Student: The target is a response regulatory domain-containing protein from Burkholderiales: MPSHQVPVKVFIADDSVLIRNRVAAMLEASAIAVVGQAGTPQASIDGILSTSPDVVVLDVQLEGGQGLEVLRSIRQAAPIVAFVVFSSNSGPAYRKRYVAEGATAFLDKSTEFDQLVHAVKSASEHATN

The starting design is a 78-residue minibinder: SEERRERIVERFERLAKRSKDSEIAKYLYAMAFYVEQRGSEELVKAAEELLEKYGISEEQLEKLAEKAKKLIEEIKKQ

The two are predicted to dock like this:
């Protein structure tokens, strides 16, 4: 089934309102639908399950917890959902851990924001196969 | 300096929102993001110069985006 007529649906999990707004604006300019946002692990888990996104853009550090909690919970509950990690905490250990736990991509906020649209679209293609 | 940065970020965002080309919008949004989050004084000044030269008219948005892309590539080398 071709997916080019239906926008990719993204949920943003990041504890910064400013960053969520910037990510949303860039994604929406590329015809990607932002279906929800949250700043804490539990609100992210609940929102992802209720909005059924194709891709989650996930920060490593959330308010009151870690992005890894979200990744693990959703991987178990809704394994078709793909994760693109987008974080300032991007050292090799974080990259290795999140990829080992099933993240499709890991992008560094300081240098890779311009790659986010491509990463989301690429991840959605793998999730919808 | 903080106010200058905020004005530059707003200008790039406004131009990005008006762009009908997603590749142009992507680099304009990326420039706004990098100026806001990680911008050195050198980056802020370079971004401002690009807006002064190319940010006046929609006709020049492709050129502005091309220059923004090159500046972003320079940031990545640091």
């Amino acid at each position: 089934m071709p997916s080019h007529q239906v926008p990719v649906k993204v949920f943003i999990a990041d504890d910064s309102v400013l960053i969520r707004n910037r990510v949303a604006a860039m994604l929406e300019a590329s015809a990607i639908a932002v279906v929800g946002q949250a700043g804490t692990p539990q609100a992210s888990i609940d929102g992802i399950l209720s909005t059924s996104p194709d891709v989650v853009v996930l920060d490593v550090q959330l308010e009151g917890g870690q992005g890894l909690e979200v990744l693990r919970s959703i991987r178990q509950a809704a394994p078709i959902v793909a994760f693109v990690v987008f974080s300032s905490n991007s050292g090799p250990a974080y990259r290795k851990r999140y990829v080992a736990e099933g993240a499709t991509a890991f992008l560094d906020k300081s240098t890779e924001f311009d790659q986010l649209v491509h990463a989301v679209k690429s991840a959605s293609e793998h999730a919808t196969n | 300096s903080e106010e200058r940065r905020e004005r530059i970020v707003e200008r790039f965002e406004r131009l990005a929102k008006r762009s009908k080309d997603s590749e142009i919008a992507k680099y304009l949004y990326a420039m706004a993001f990098y100026v806001e989050q990680r911008g050195s004084e050198e980056l802020v000044k370079a971004a401002e110069e690009l807006l002064e030269k190319y940010g006046i008219s929609e006709e020049q948005l492709e050129k502005l985006a091309e220059k923004a892309k090159k500046l972003i590539e320079e940031i990545k080398k640091q």

How does it sit?

Tutor: Mainly on its second helix. Binder F33 nestles among target I19, R22, F86 and F113, while binder Y34 hydrogen-bonds to target D114 and the backbone from T111 to D114. Binder K26 and Y29 cover target M26. Salt bridges join binder E13 and E36 to target R22, and binder K76 to target D114. These structures and every binding outcome drawn from them are computed, not measured.

Student: What do the binder mutations S22->E, K26->G, E49->K and E66->K do?

Tutor: Predicted binding is reduced. E22 gains a salt bridge to target K121, but G26 nearly loses contact with target M26, and binder K76 loses its hydrogen bond to the backbone of target T111. Positions 49 and 66 lie outside the interface. Glycine may cost both packing and helix stability.

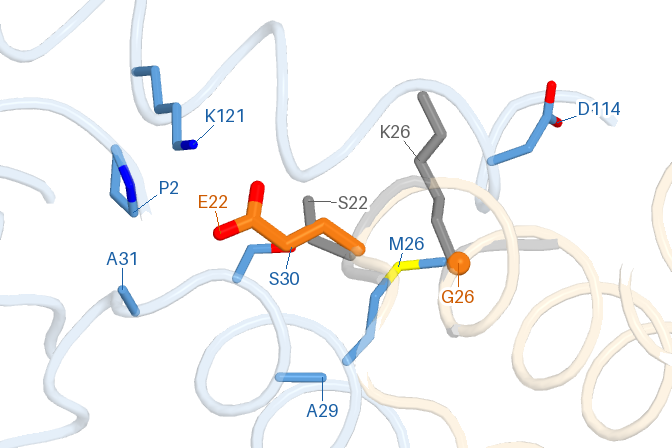
S22->E and K26->G are shown near target M26, S30 and K121, with old side chains gray, new ones orange and target residues blue. The close-ups each come from a single predicted structure, whose polar contacts are dashed; the discussion ignores those that don't recur across predictions.

Student: What about A30->T with Q37->G?

Tutor: The calculation disfavors this mutant, and no reliable binding arrangement emerges. In the parent sequence, A30 rests against target D114 and Q37 grazes target I19. Threonine might crowd the interface, or glycine might loosen helix 2.

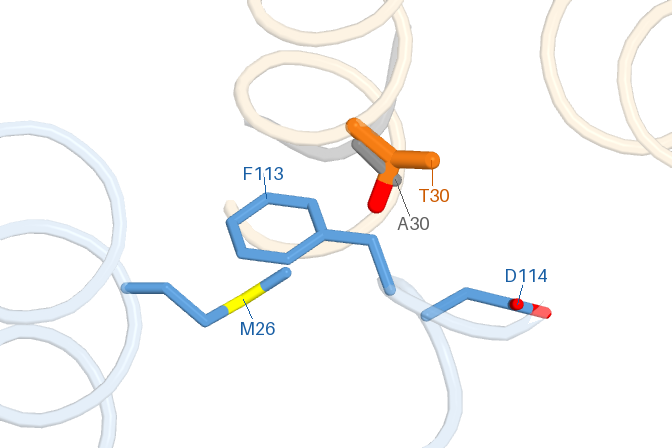
A30->T is shown with target M26, F113 and D114.

Student: And S22->A, K26->F, K45->E and E74->K?

Tutor: Predicted binding is weaker. Of these positions, only 26 has a substantial contact beforehand, with target M26. Phenylalanine may fit poorly there, but the mutant's placement is too uncertain to tell.

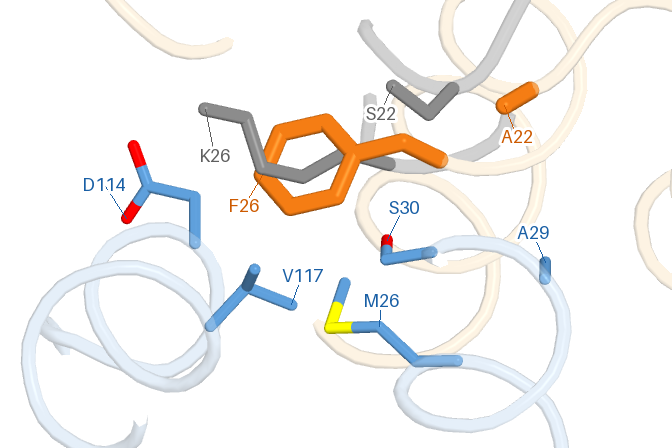
K26->F and S22->A appear beside target M26, A29 and S30.

Student: What does K26->V do alone?

Tutor: It is predicted to be beneficial. Valine keeps the contact with target M26 and also reaches target D114 and V117, although binder K76 loses its backbone hydrogen bond to target T111. A compact hydrophobic side chain seems to suit this largely nonpolar patch better than lysine. This mutant becomes the parent sequence.

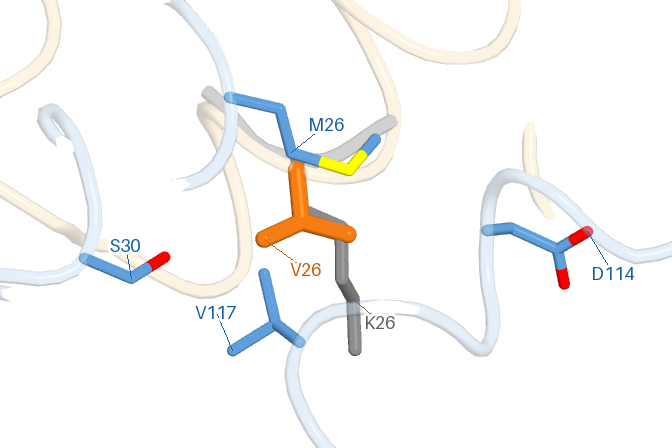
K26->V is shown among target M26, D114 and V117.

Student: How about E13->Q, Y29->G, A30->V and F33->L?

Tutor: They are strongly disfavored by the calculation, which finds no convincing complex. Gone are the charge that pairs with target R22, the ring covering target A25, M26 and A29, and the ring against target F86 and F113. Position 30 also grows. Any of these could contribute.

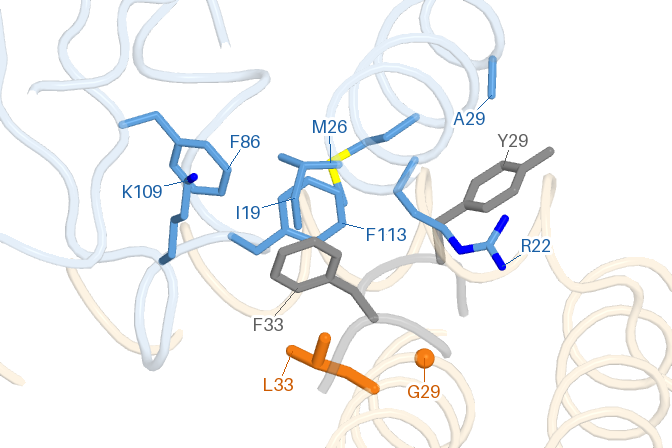
F33->L and Y29->G are overlaid on the parent pose near target I19, M26, F86 and F113.

Student: And R5->A, S22->E, I24->T and A65->K?

Tutor: Predicted binding is improved, and all four enter the parent sequence. Like serine, E22 touches target S30, but it adds a salt bridge to target K121. Binder R38 also gains a hydrogen bond to the backbone of target S110. The other mutated positions make no lasting target contact. The bridge is a plausible contributor, though it is not isolated here and does not rescue the earlier mutant carrying G26.

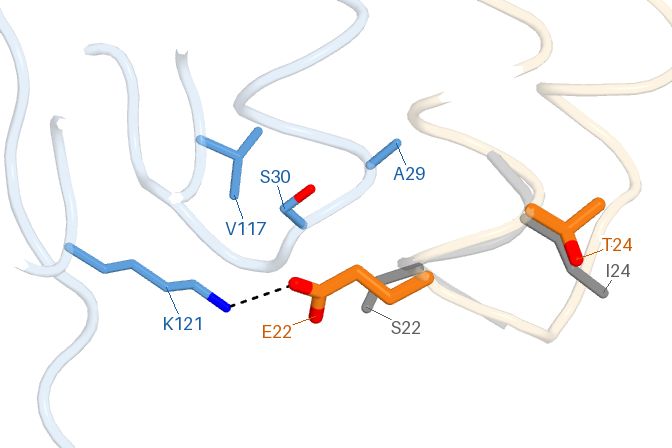
S22->E and I24->T are shown with target S30, V117 and K121.

Student: What happens with E22->A, V26->F, A68->V and E74->K?

Tutor: Predicted binding is much weaker, with no dependable pose. Alanine cannot bridge to target K121, and phenylalanine may be too large for valine's place against target M26 and V117. Positions 68 and 74 are off the interface in the parent sequence.

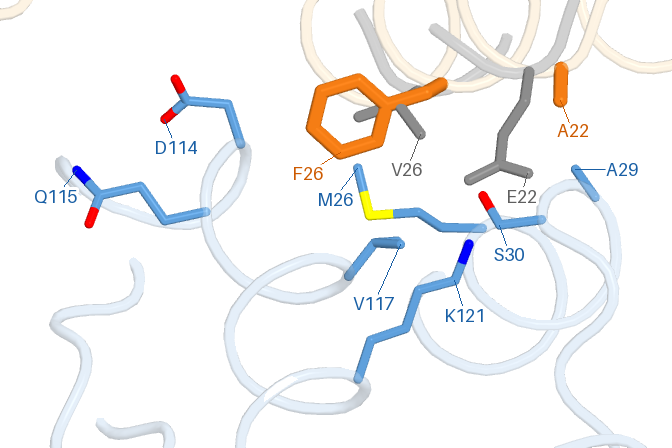
V26->F and E22->A appear near target M26, V117 and K121.

Student: What about L15->F?

Tutor: It is predicted to be highly deleterious. Neither side chain at this helix 1 position steadily touches the target, so contacts don't explain it. The larger ring might disturb the binder's own packing.

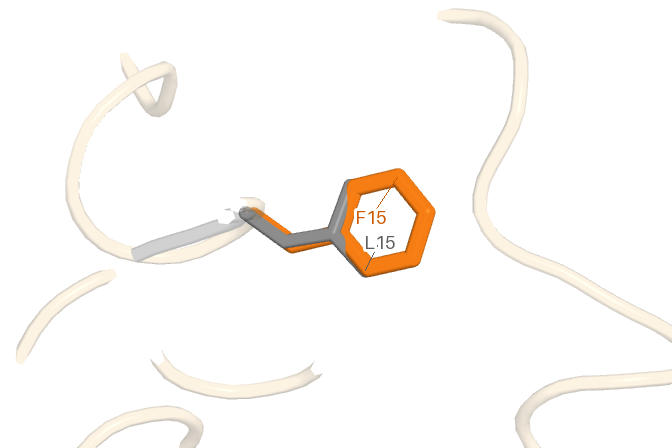
L15->F is shown, with no target residue close enough to draw.

Student: And I75->Q with K76->Q?

Tutor: The pair greatly reduces predicted binding. On helix 4, position 75 loses its faint contact with target S110 and T111. Q76 still touches target T111 and hydrogen-bonds to its backbone, so the contacts explain little. Losing a hydrophobic residue, or a positive charge near target D114, could matter.

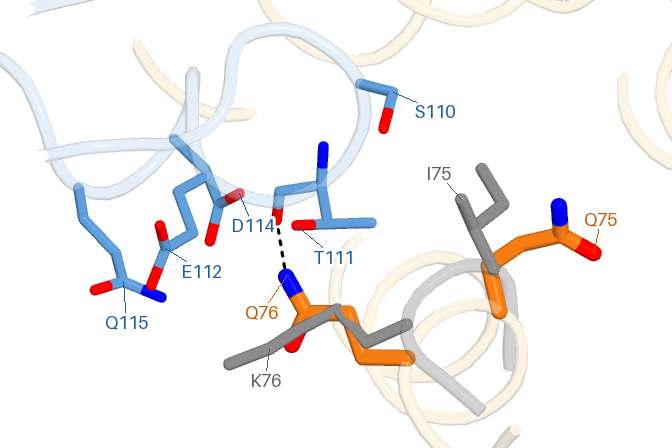
K76->Q and I75->Q are shown beside target S110, T111 and D114.

Student: How do S1->N, E2->D, E13->R and A30->V fare?

Tutor: The calculation strongly disfavors them and cannot place the binder reliably. Positions 1 and 2 have no steady target contacts to lose. R13, however, puts a like charge where glutamate pairs with target R22, and V30 may crowd target D114. Every mutant enlarging A30 so far does worse, though always alongside other mutations.

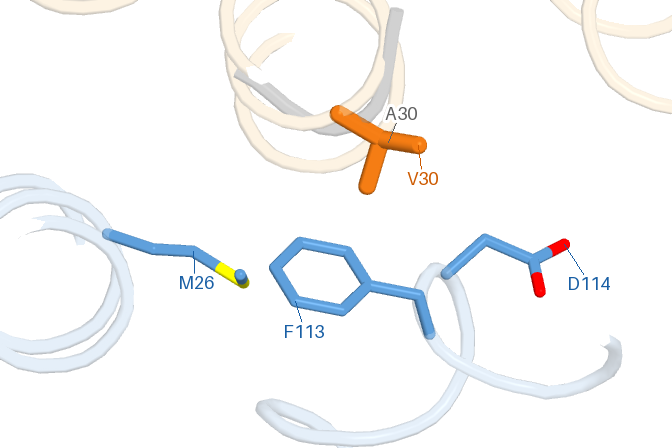
A30->V appears with target M26, F113 and D114.

Student: What about E2->R and M31->L?

Tutor: Predicted binding is stronger, so both join the parent sequence. Neither position holds a target contact before or after, although binder E13 now lies against target R22 as well as pairing with its charge. The effect may be indirect, perhaps through how the binder's helices settle together.

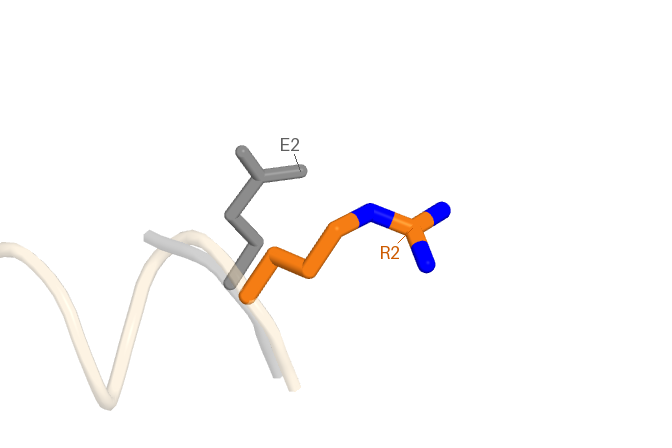
E2->R is shown, with no target residue near enough to include.

Student: And E22->Q with Y29->H?

Tutor: Together they are predicted to be deleterious. Q22 still touches target S30 but loses the bridge to target K121. H29 keeps target A25 and M26 but no longer reaches target A29. Target D114 also trades contact with binder Y27 for binder I72. The lost charge, the smaller ring or both may be responsible.

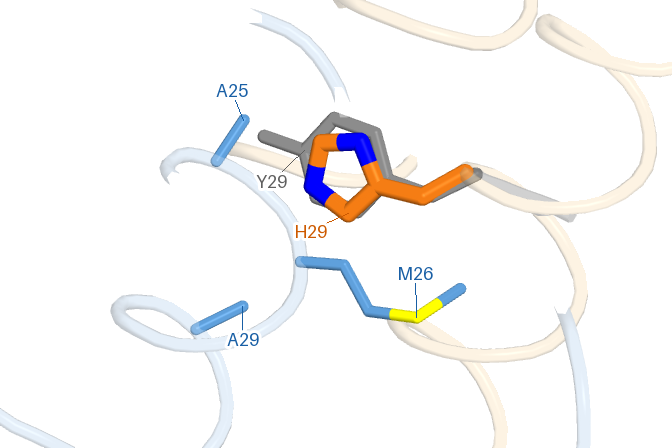
Y29->H is shown against target A25, M26 and A29.

Student: What do E13->W, E22->D, A25->F and Y29->I do?

Tutor: Predicted binding is sharply reduced, and the new contacts are uncertain. Tryptophan cannot form the salt bridge with target R22, aspartate has less reach toward target K121, and isoleucine lacks tyrosine's flat face. Binder position 25 also gains bulk where it only brushes target A29. Their effects cannot be separated.

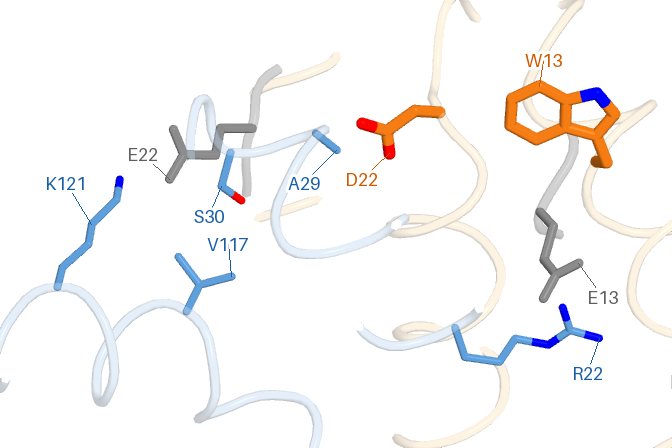
E22->D and E13->W are overlaid on the parent pose near target R22, S30 and K121.

Student: How about Y34->H with K76->R?

Tutor: This mutant is heavily disfavored by the calculation. H34 still lies against target S110, T111 and F113, but exchanges tyrosine's hydrogen bonds along target T111 to D114 for bonding to the backbone of target S110. R76 keeps the bridge to target D114 and adds a hydrogen bond to the backbone of target T111, while binder A30 and I72 gain contacts. That leaves the lost tyrosine network as the likelier cause.

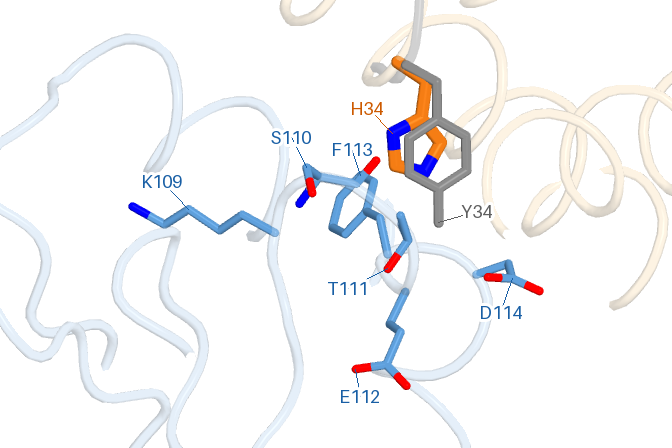
Y34->H is shown beside the target stretch from K109 to D114.

Student: And Y34->S by itself?

Tutor: Predicted binding is far weaker, and no trustworthy pose remains. Serine keeps a hydroxyl but lacks the ring, which probably both fills the space beside target F113 and carries that hydroxyl out to the target backbone.

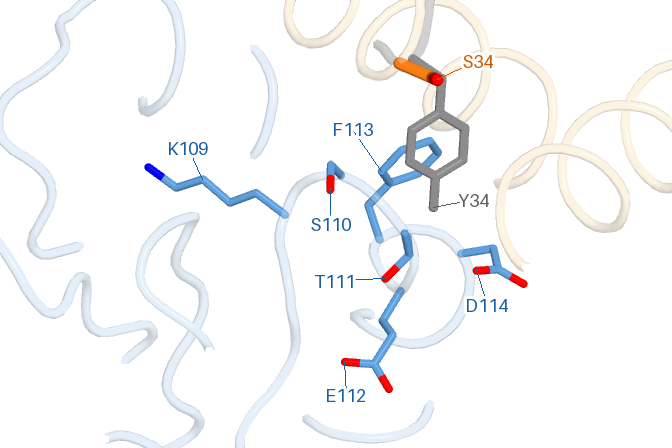
Y34->S appears near target S110, T111, F113 and D114.

Student: What about F33->I?

Tutor: It is predicted to be severely deleterious, leaving the binder's position unresolved. In the parent sequence, F33 contacts target I19, R22, F86, K109 and F113. Isoleucine is hydrophobic too, but its shorter, branched shape presumably cannot fill that pocket.

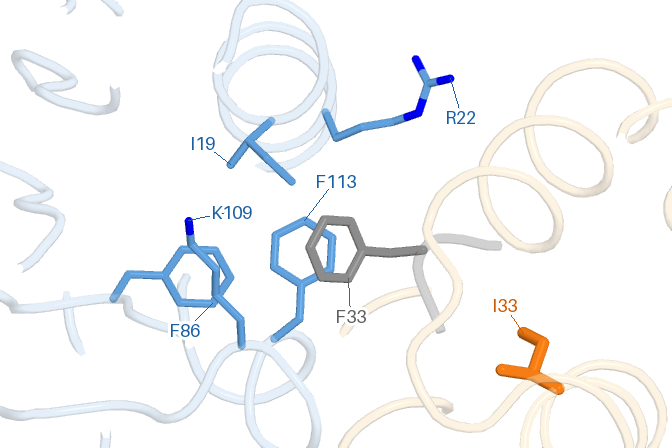
F33->I is overlaid on the parent pose among target I19, R22, F86, K109 and F113.

Student: Which design comes out best overall?

Tutor: The one carrying E2->R, R5->A, S22->E, I24->T, K26->V, M31->L and A65->K: SRERAERIVERFERLAKRSKDEETAVYLYALAFYVEQRGSEELVKAAEELLEKYGISEEQLEKLKEKAKKLIEEIKKQ

Its predicted binding is much stronger than the starting design's, and its interface is modelled with confidence.

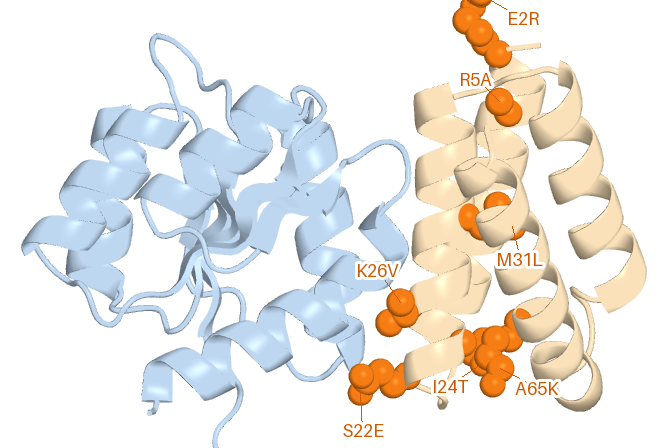
The final complex shows the target in pale blue and the binder in pale orange, with side chains that differ from the start as orange spheres.

Student: So what does this target want from a binder?

Tutor: The predictions favor a helix presenting F33 to the pocket around target F86 and F113, and Y34 to the target backbone from T111 to D114. They also favor a compact hydrophobic valine at binder position 26, against target M26 and V117.

With less certainty, because the evidence comes from combined mutations, they favor binder Y29 over target M26, a small alanine at binder position 30, glutamates at binder positions 13 and 22 facing target R22 and K121 respectively, and retaining binder I75 and K76. In the binder, they argue against shrinking the aromatic anchors, removing those acidic charges, placing glycine or phenylalanine at 26, or putting phenylalanine at 15, even though it lies off the interface.